Editing a minibinder against arsenate reductase

An aspartate sits on a surface loop of bacterial arsenate reductase, with glycines and small nonpolar residues around it. The loop offers a binder a negative charge, backbone to hydrogen-bond with and a surface to pack against. Every structure here, and every verdict on whether an edit raised, lowered or preserved binding, was computed rather than measured.

Target sequence: MSGQVTIYHNPRCGKSRDTLKLIEDKGISPAIVEYLKEPPSAAELTRILGLLGKRPAEILRKKEAAEAGIDPAGLDDDALIRAMVANPIVIERPIVVTDTKAALGRPPESVLAIL

Starting binder, 69 residues: SPEAAYLRRKIARLEQGIADAARMMQDILARGGRSRRDMRSFRALRNVKGVIERNLHAAKVELARVLAQ

The two are predicted to dock like this:
Amino acid sequence: MSGQVTIYHNPRCGKSRDTLKLIEDKGISPAIVEYLKEPPSAAELTRILGLLGKRPAEILRKKEAAEAGIDPAGLDDDALIRAMVANPIVIERPIVVTDTKAALGRPPESVLAIL
Amino acid sequence: SPEAAYLRRKIARLEQGIADAARMMQDILARGGRSRRDMRSFRALRNVKGVIERNLHAAKVELARVLAQ
């Protein structure tokens, strides 16, 4: 296989399940990371954000962050990333990552461009 | 047990998150940061630390429950 495909997956999320199905329908067996149980490290999330071309606030689930008292305007990117990996419910999902690319599966079909 | 191992890793991660937030708060204090931006950052970090502390407490309770089985 040329490179590893990883999905940061929440099985209780419909878009996450749909995205996983699209990956599997292409004959790919991705590494499935249930990030609520095993969150990425701060370094790993930083790398993923670089591949996405996004700032951490752009993948923050705003409602869940507000409920948790996480104020993104008060945190620089490093501090926000660290808060997100320590409280992973606030991370938008699913995220699909290859060796060189990443895509947010919202809509799920967006990930097809990087497979 | 796999459950206990998972909870121990989660606890360690949460403890590191608390330490990181506290260090960032101390960095603001050490540089005499009293601007509106500094006060907002300090409060945001304090709130983050509080969230992690509550999650840490819950994880420790669950670990104790698992170990008692």

On the binder's first helix, Tyr6 lay against target Lys37 and Arg13 against target Pro39. Arg9 formed a salt bridge with target Glu38, Asp20 formed one with target Arg82, and Met24 touched target Ala79. On the second helix, Arg40 paired with the loop aspartate, target Asp71, while Ser41, Ala44, Leu45, Val48, Val51 and Ile52 lined the loop and its flanking helices.

Each mutant was made from the best design so far, called the reference, and compared with it. All edits were in the binder.

The first mutant combined Tyr6→Lys and Arg54→Phe, and its hold on the target was predicted to loosen. No reliable pose emerged. Tyr6 had packed on target Lys37, whereas Arg54 had only grazed target Ala68. Replacing an aromatic ring with a positive charge beside a lysine may have been unfavorable, though the two edits could not be separated.

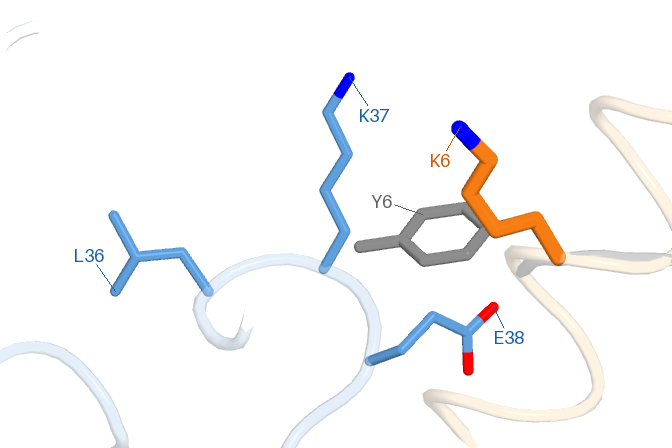
Tyr6→Lys, laid onto the reference pose near target Leu36, Lys37 and Glu38, with the old side chain gray, the new one orange and target residues blue. Throughout, dashed lines are the polar contacts of just the one model drawn; some don't hold up in repeat predictions, and the text doesn't count them.

Tyr6→Arg with Ala44→Ser was, as I read the prediction, a loss for binding. Ala44 had rested on target Gly74 and Leu75, but the mutant could not be placed with confidence. Once again, a positive side chain had replaced the ring next to target Lys37.

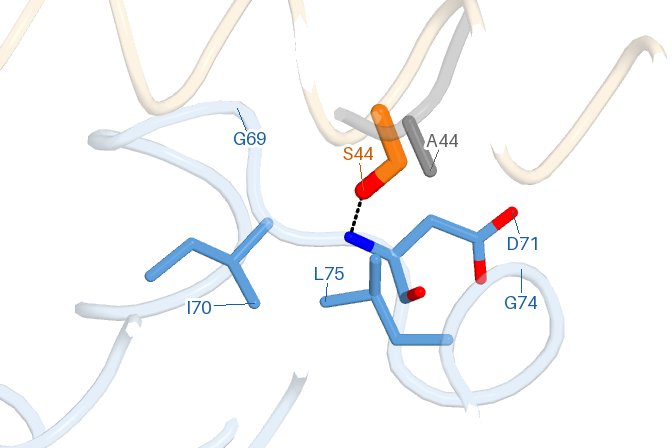
Ala44→Ser beside target Gly69, Ile70, Asp71, Gly74 and Leu75.

Versus the reference, Asp27→Asn with Ala44→Ser was predicted to bind far better. Ser44 still packed on target Leu75 and now hydrogen-bonded to the backbone of target Asp71. Serine adds a hydroxyl with little extra bulk, which suits a close approach to a loop. Binder Met24 also reached target Arg82, and binder Asn47 met target Gly69.

Position 27 made no steady contact before or after, so serine was the more visible explanation, although neither edit was tested alone. The result also cast suspicion on Tyr6→Arg in the previous mutant. This design became the reference.

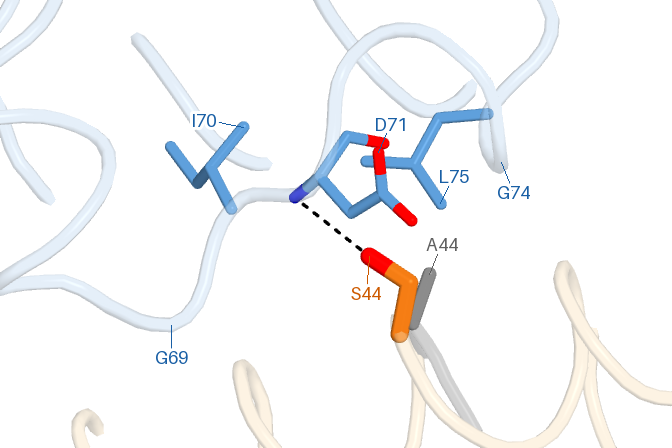
Ala44→Ser and the target loop residues Gly69, Ile70, Asp71, Gly74 and Leu75.

Arg40→His and Asn55→Arg together weakened predicted binding greatly, leaving no dependable pose. Arg40 had bridged to target Asp71 and lain across target Ala73 and Gly74; Asn55 had merely brushed target Asn87. Histidine is shorter than arginine and mostly uncharged, so it probably could not keep the salt bridge, though the new arginine may also have interfered.

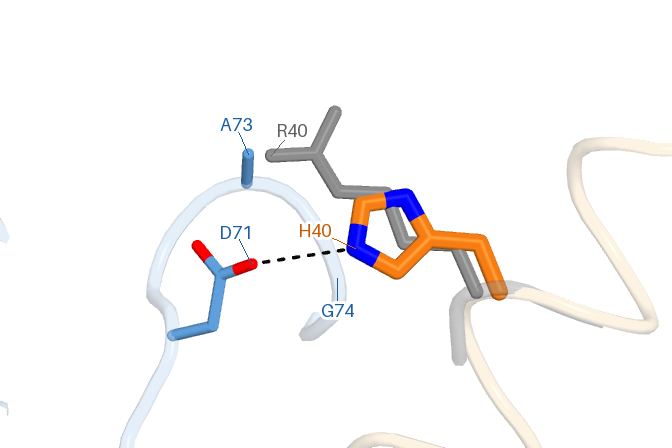
Arg40→His near target Asp71, Ala73 and Gly74.

It would seem that Arg36→Glu left predicted affinity higher. Neither side chain touched the target steadily, so no direct contact explained the gain. Nearby, binder Arg40 gave up target Ala73 but packed on target Asp71, and binder Ser44 added packing on that aspartate and a hydrogen bond to the backbone of target Gly69. A glutamate one turn from Arg40 might have steadied this part of the helix. The edit was carried forward.

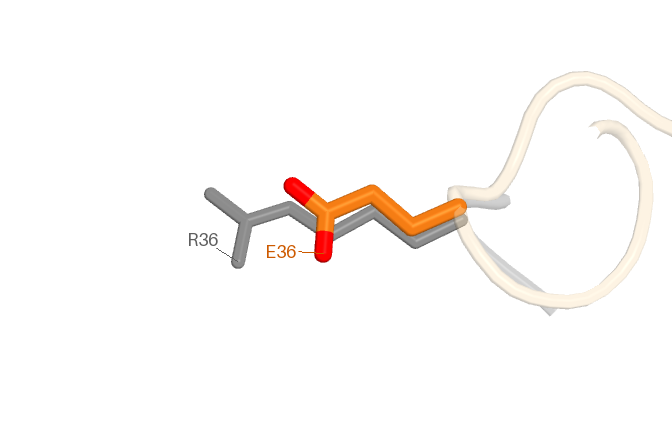
Arg36→Glu, with no target residue close enough to be drawn.

With Met24→Asn and Val51→Ser present, the binder's modelled hold loosened sharply. Met24 had packed on target Ala79 and Arg82, and Val51 on target Ala68. Neither polar replacement kept a steady contact. The pose shifted, and binder Ser44 lost its bond to target Gly69. Nonpolar packing at one or both positions probably helped keep the binder seated.

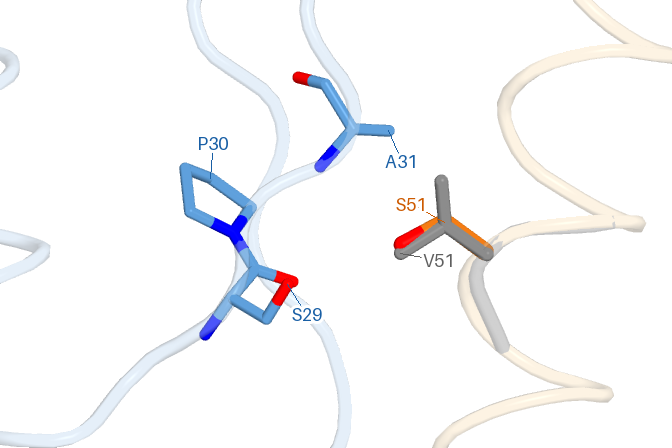
Val51→Ser, with the old binder laid onto the new pose, near target Ser29, Pro30 and Ala31.

By my reading of the models, Arg40→Phe with Ser44→Arg was a heavy loss for binding. No trustworthy pose remained, and both edits had altered residues that gripped target Asp71. Phenylalanine cannot form a salt bridge, and arginine was probably too long for the space where serine had bonded to the loop backbone. Moving the positive charge one turn along the helix did not appear to compensate.

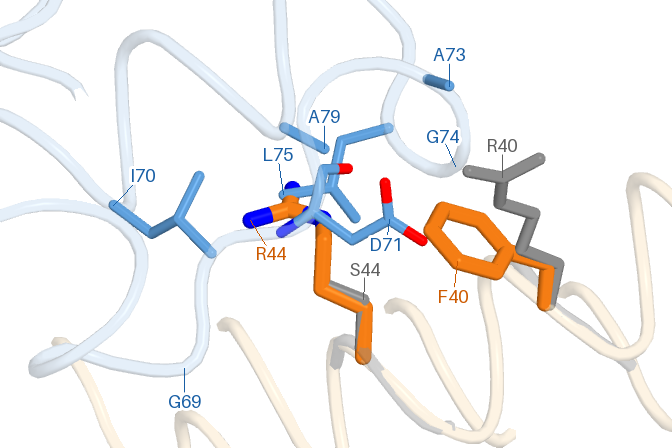
Ser44→Arg and Arg40→Phe, laid onto the reference pose beside target Gly69, Asp71, Gly74 and Leu75.

Compared with the reference, Arg13→Trp with Gly17→Trp was expected to bind far worse. Arg13 had packed on target Pro39, and Gly17 had just skimmed target Ala86. The mutant had no confident placement. A glycine facing the target can mark a spot with little room, and the large rings may have pushed the first helix away.

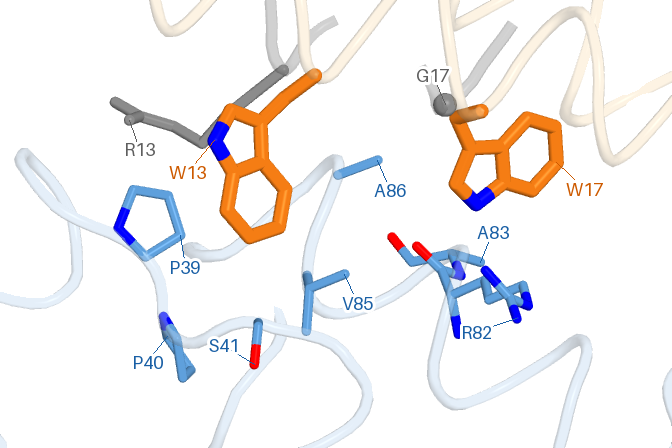
Arg13→Trp and Gly17→Trp near target Pro39, Arg82, Val85 and Ala86.

The pair Gly17→Tyr and Ser41→Gln weakened computed binding severely, again without a reliable pose. Another aromatic ring stood at position 17, facing target Ala86, while the longer glutamine replaced a serine that had hydrogen-bonded to the backbone of target Gly74. Crowding at either place could have been responsible.

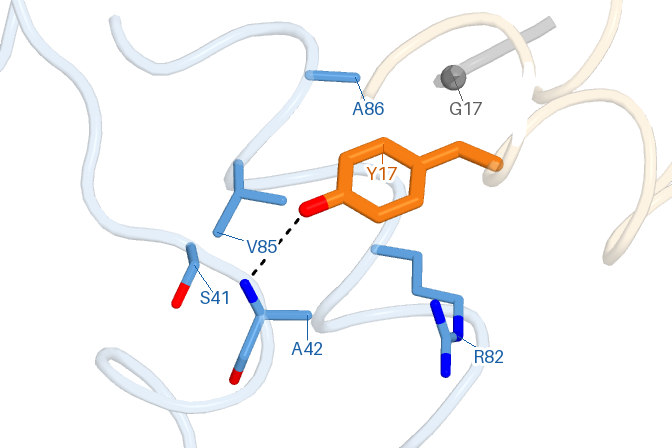
Gly17→Tyr near target Arg82, Val85 and Ala86.

Arg9→Ile with Ser41→Glu appeared to leave predicted affinity much lower. The models did not settle on a pose. Isoleucine could not reproduce the salt bridge from Arg9 to target Glu38. Glutamate, meanwhile, brought extra length and a negative charge to the spot beside target Gly74, near the acidic target Asp76.

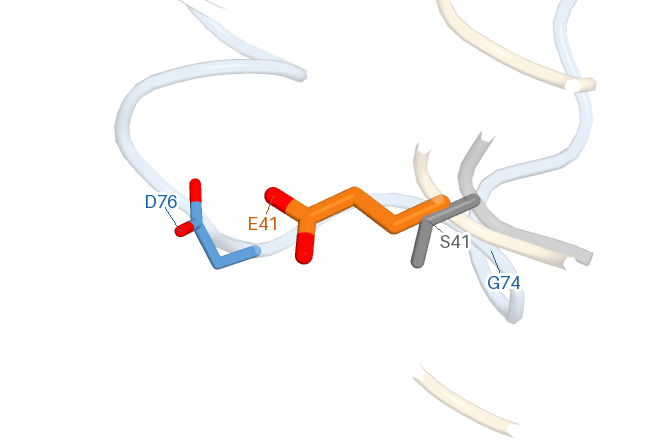
Ser41→Glu beside target Gly74 and Asp76.

Once Val48→Ser and Val51→Glu were in place, the predicted hold slackened greatly and the pose became uncertain. In the reference, Val48 packed on target Gly69, Ile70 and Ala83, and Val51 on target Ala68. This largely nonpolar patch would offer polar groups little in return for shedding their water, and target Glu67 may have repelled the new glutamate.

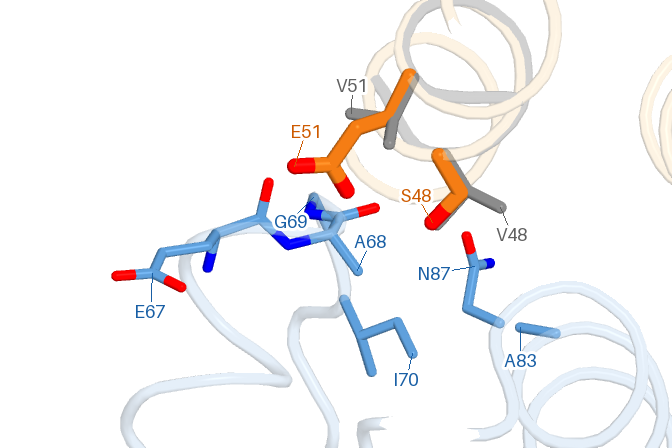
Val48→Ser and Val51→Glu, laid onto the reference pose near target Glu67, Ala68, Gly69, Ile70 and Ala83.

I read Ser44→Leu with Asn47→Thr as a large predicted loss for binding. No credible pose was found. Leucine is bulkier than serine and has no hydroxyl to bond with the backbone of target Gly69 and Asp71. As with arginine earlier, size may have been the problem at position 44, although threonine could also have disturbed the packing of Asn47 on target Gly69.

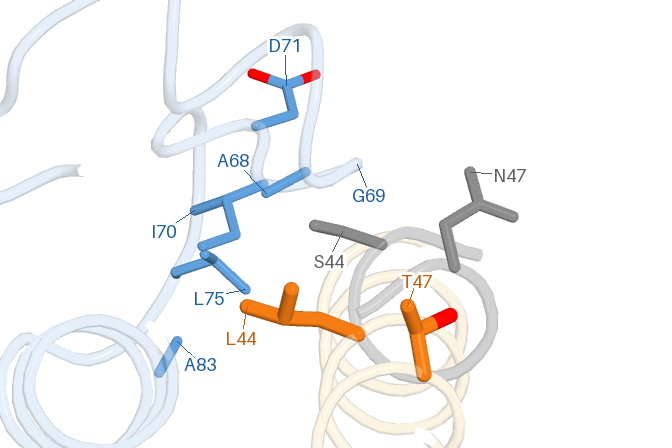
Ser44→Leu and Asn47→Thr near target Gly69, Ile70, Asp71 and Leu75.

Against the reference, Ser41→Ala with Lys60→Arg was modelled to bind better. Ala41 gave up the serine's hydrogen bond to target Gly74 and only lightly touched that glycine and target Leu75, while binder Arg40 regained its packing on target Ala73. Position 60 had no steady contact in either form.

The contacts did not fully explain the gain, and neither edit could claim it alone. Still, the hydrogen bond was evidently dispensable, so the earlier glutamine and glutamate mutants more likely suffered from bulk, charge or their partner edits. Both new edits joined the reference.

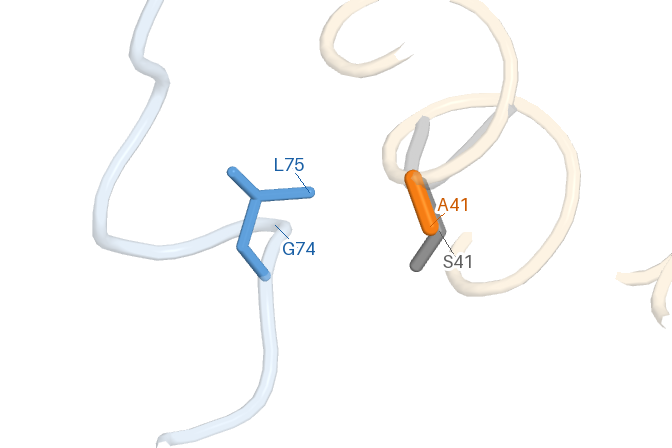
Ser41→Ala beside target Gly74 and Leu75.

Arg40→Lys, made on its own, weakened predicted binding. Arginine had formed a salt bridge with target Asp71 and packed on it and on target Ala73 and Gly74. Lysine barely reached the glycine, and binder Ser44 also lost its packing on the aspartate. Positive charge alone was thus not enough. Arginine's reach and flat guanidinium group, which histidine and phenylalanine also lack, probably let it pair with the aspartate while lying along the loop.

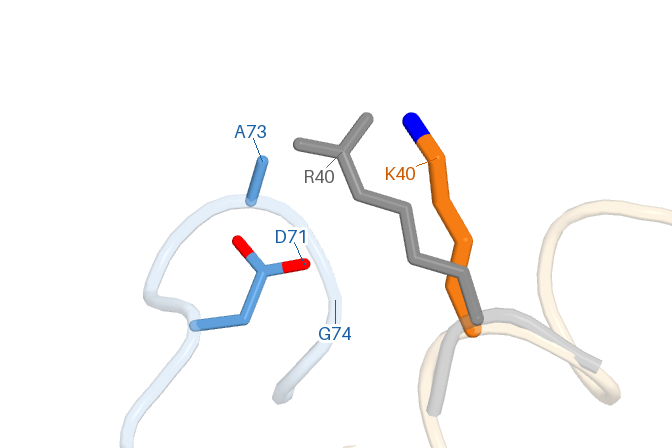
Arg40→Lys near target Asp71, Ala73 and Gly74.

Leu14→Ala with Val51→Ala seemed to leave computed affinity far lower. Leu14 had grazed target Ala86 and Val51 had packed on target Ala68, but neither alanine made steady contact. Binder Asn47 gained a hydrogen bond to the backbone of target Gly69, yet binder Arg40 lost its packing along the loop. Alanine may have been too short at position 51, or trimming Leu14 may have unsettled the binder's helices.

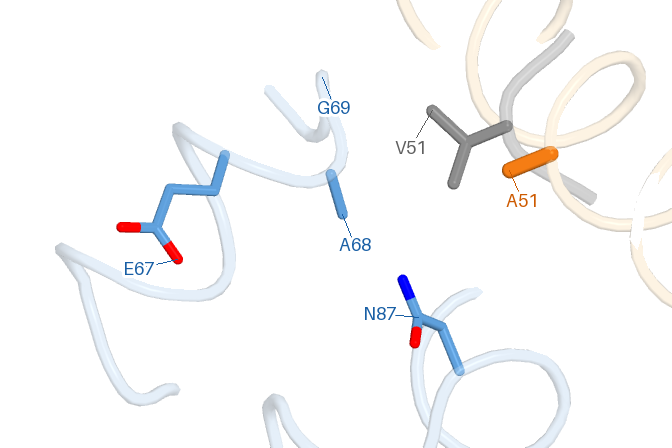
Val51→Ala near target Glu67, Ala68, Gly69 and Asn87.

Given both Arg9→Ile and Arg40→Lys, the binder's hold was predicted to loosen drastically, with no dependable pose. The lysine alone had caused a smaller decline in the same reference, so the added damage pointed to Arg9→Ile. Losing the salt bridge to target Glu38 probably removed a second anchor when the first was already weakened.

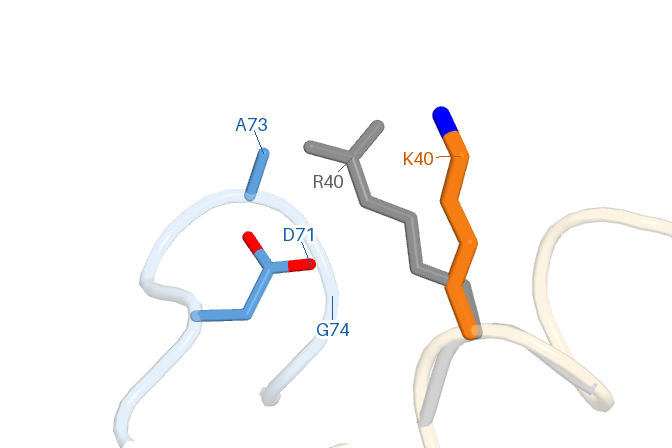
Arg40→Lys, laid onto the reference pose beside target Asp71, Ala73 and Gly74.

To my eye, the prediction made Arg9→Leu with Val51→Met a major loss for binding. This mutant could not be confidently positioned either. Leucine, like isoleucine, had no charge to offer target Glu38. Methionine kept position 51 nonpolar but may have fitted target Ala68 less well than compact valine; its own effect remained unknown.

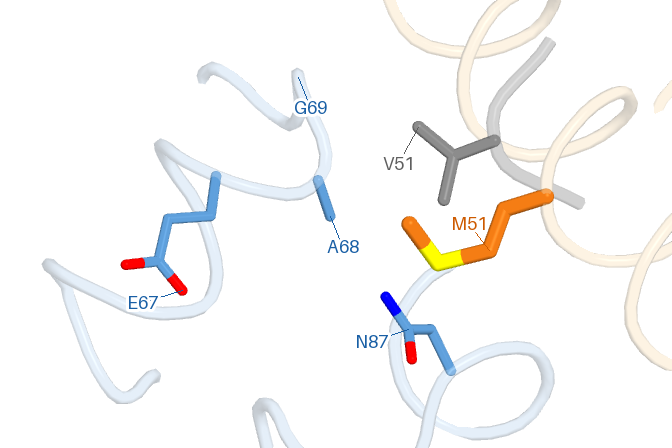
Val51→Met near target Glu67, Ala68, Gly69 and Asn87.

Relative to the reference, Lys10→Gln with Asn47→Arg was predicted to bind about equally well. Lys10 had made no steady contact, whereas Gln10 hydrogen-bonded to the backbone of target Lys37, as did binder Tyr6. Arg47 kept the packing on target Gly69 and added a bond to the backbone of target Ala66. However, binder Arg40 lost its packing on the loop, which may have offset these additions. The reference was retained.

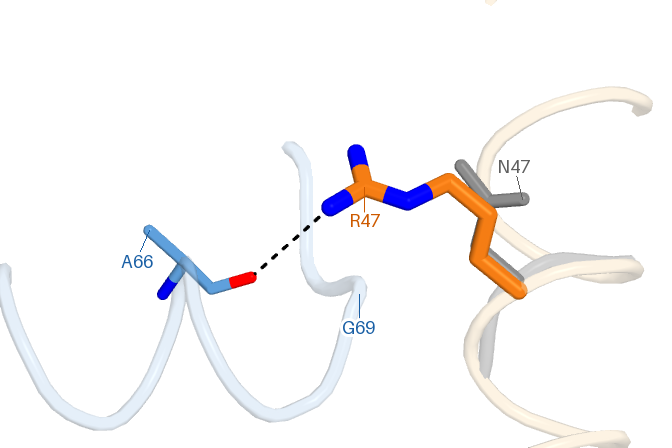
Asn47→Arg beside target Ala66 and Gly69.

The best design overall carried Asp27→Asn, Arg36→Glu, Ser41→Ala, Ala44→Ser and Lys60→Arg. It had a confidently modelled interface and was predicted to bind far better than the starting binder.

Final sequence: SPEAAYLRRKIARLEQGIADAARMMQNILARGGRSERDMRAFRSLRNVKGVIERNLHAARVELARVLAQ

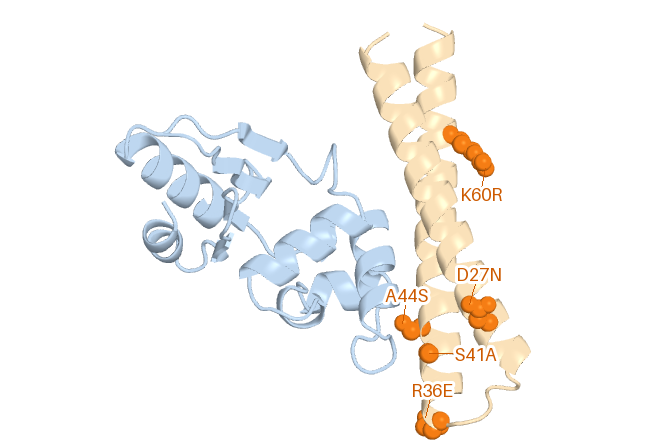
The whole final complex, with the target pale blue, the binder pale orange and the side chains that differ from the start as orange spheres.

For this target, the predictions favor a close fit to the loop around its Asp71. On the binder, that means arginine at position 40, serine at 44 to bond with the loop backbone, and a small residue such as alanine at 41. Beside them, the favored design has nonpolar Leu45, Val48, Val51 and Ile52 covering target Leu75, Ile70, Ala83, Ala68 and Ala86. On the first helix, the models favor keeping Arg9 opposite target Glu38, Tyr6 against target Lys37 and Met24 on target Ala79. The salt bridge from binder Asp20 to target Arg82 persisted but was never tested. Glutamate at binder position 36 was favored even without a steady contact.

The predictions argue against replacing Arg40, even with lysine, or making position 9 nonpolar. More tentatively, since those edits came in pairs, they disfavor a positive charge at binder position 6, bulk at 17, 41 or 44, and polar side chains at 24, 48 or 51.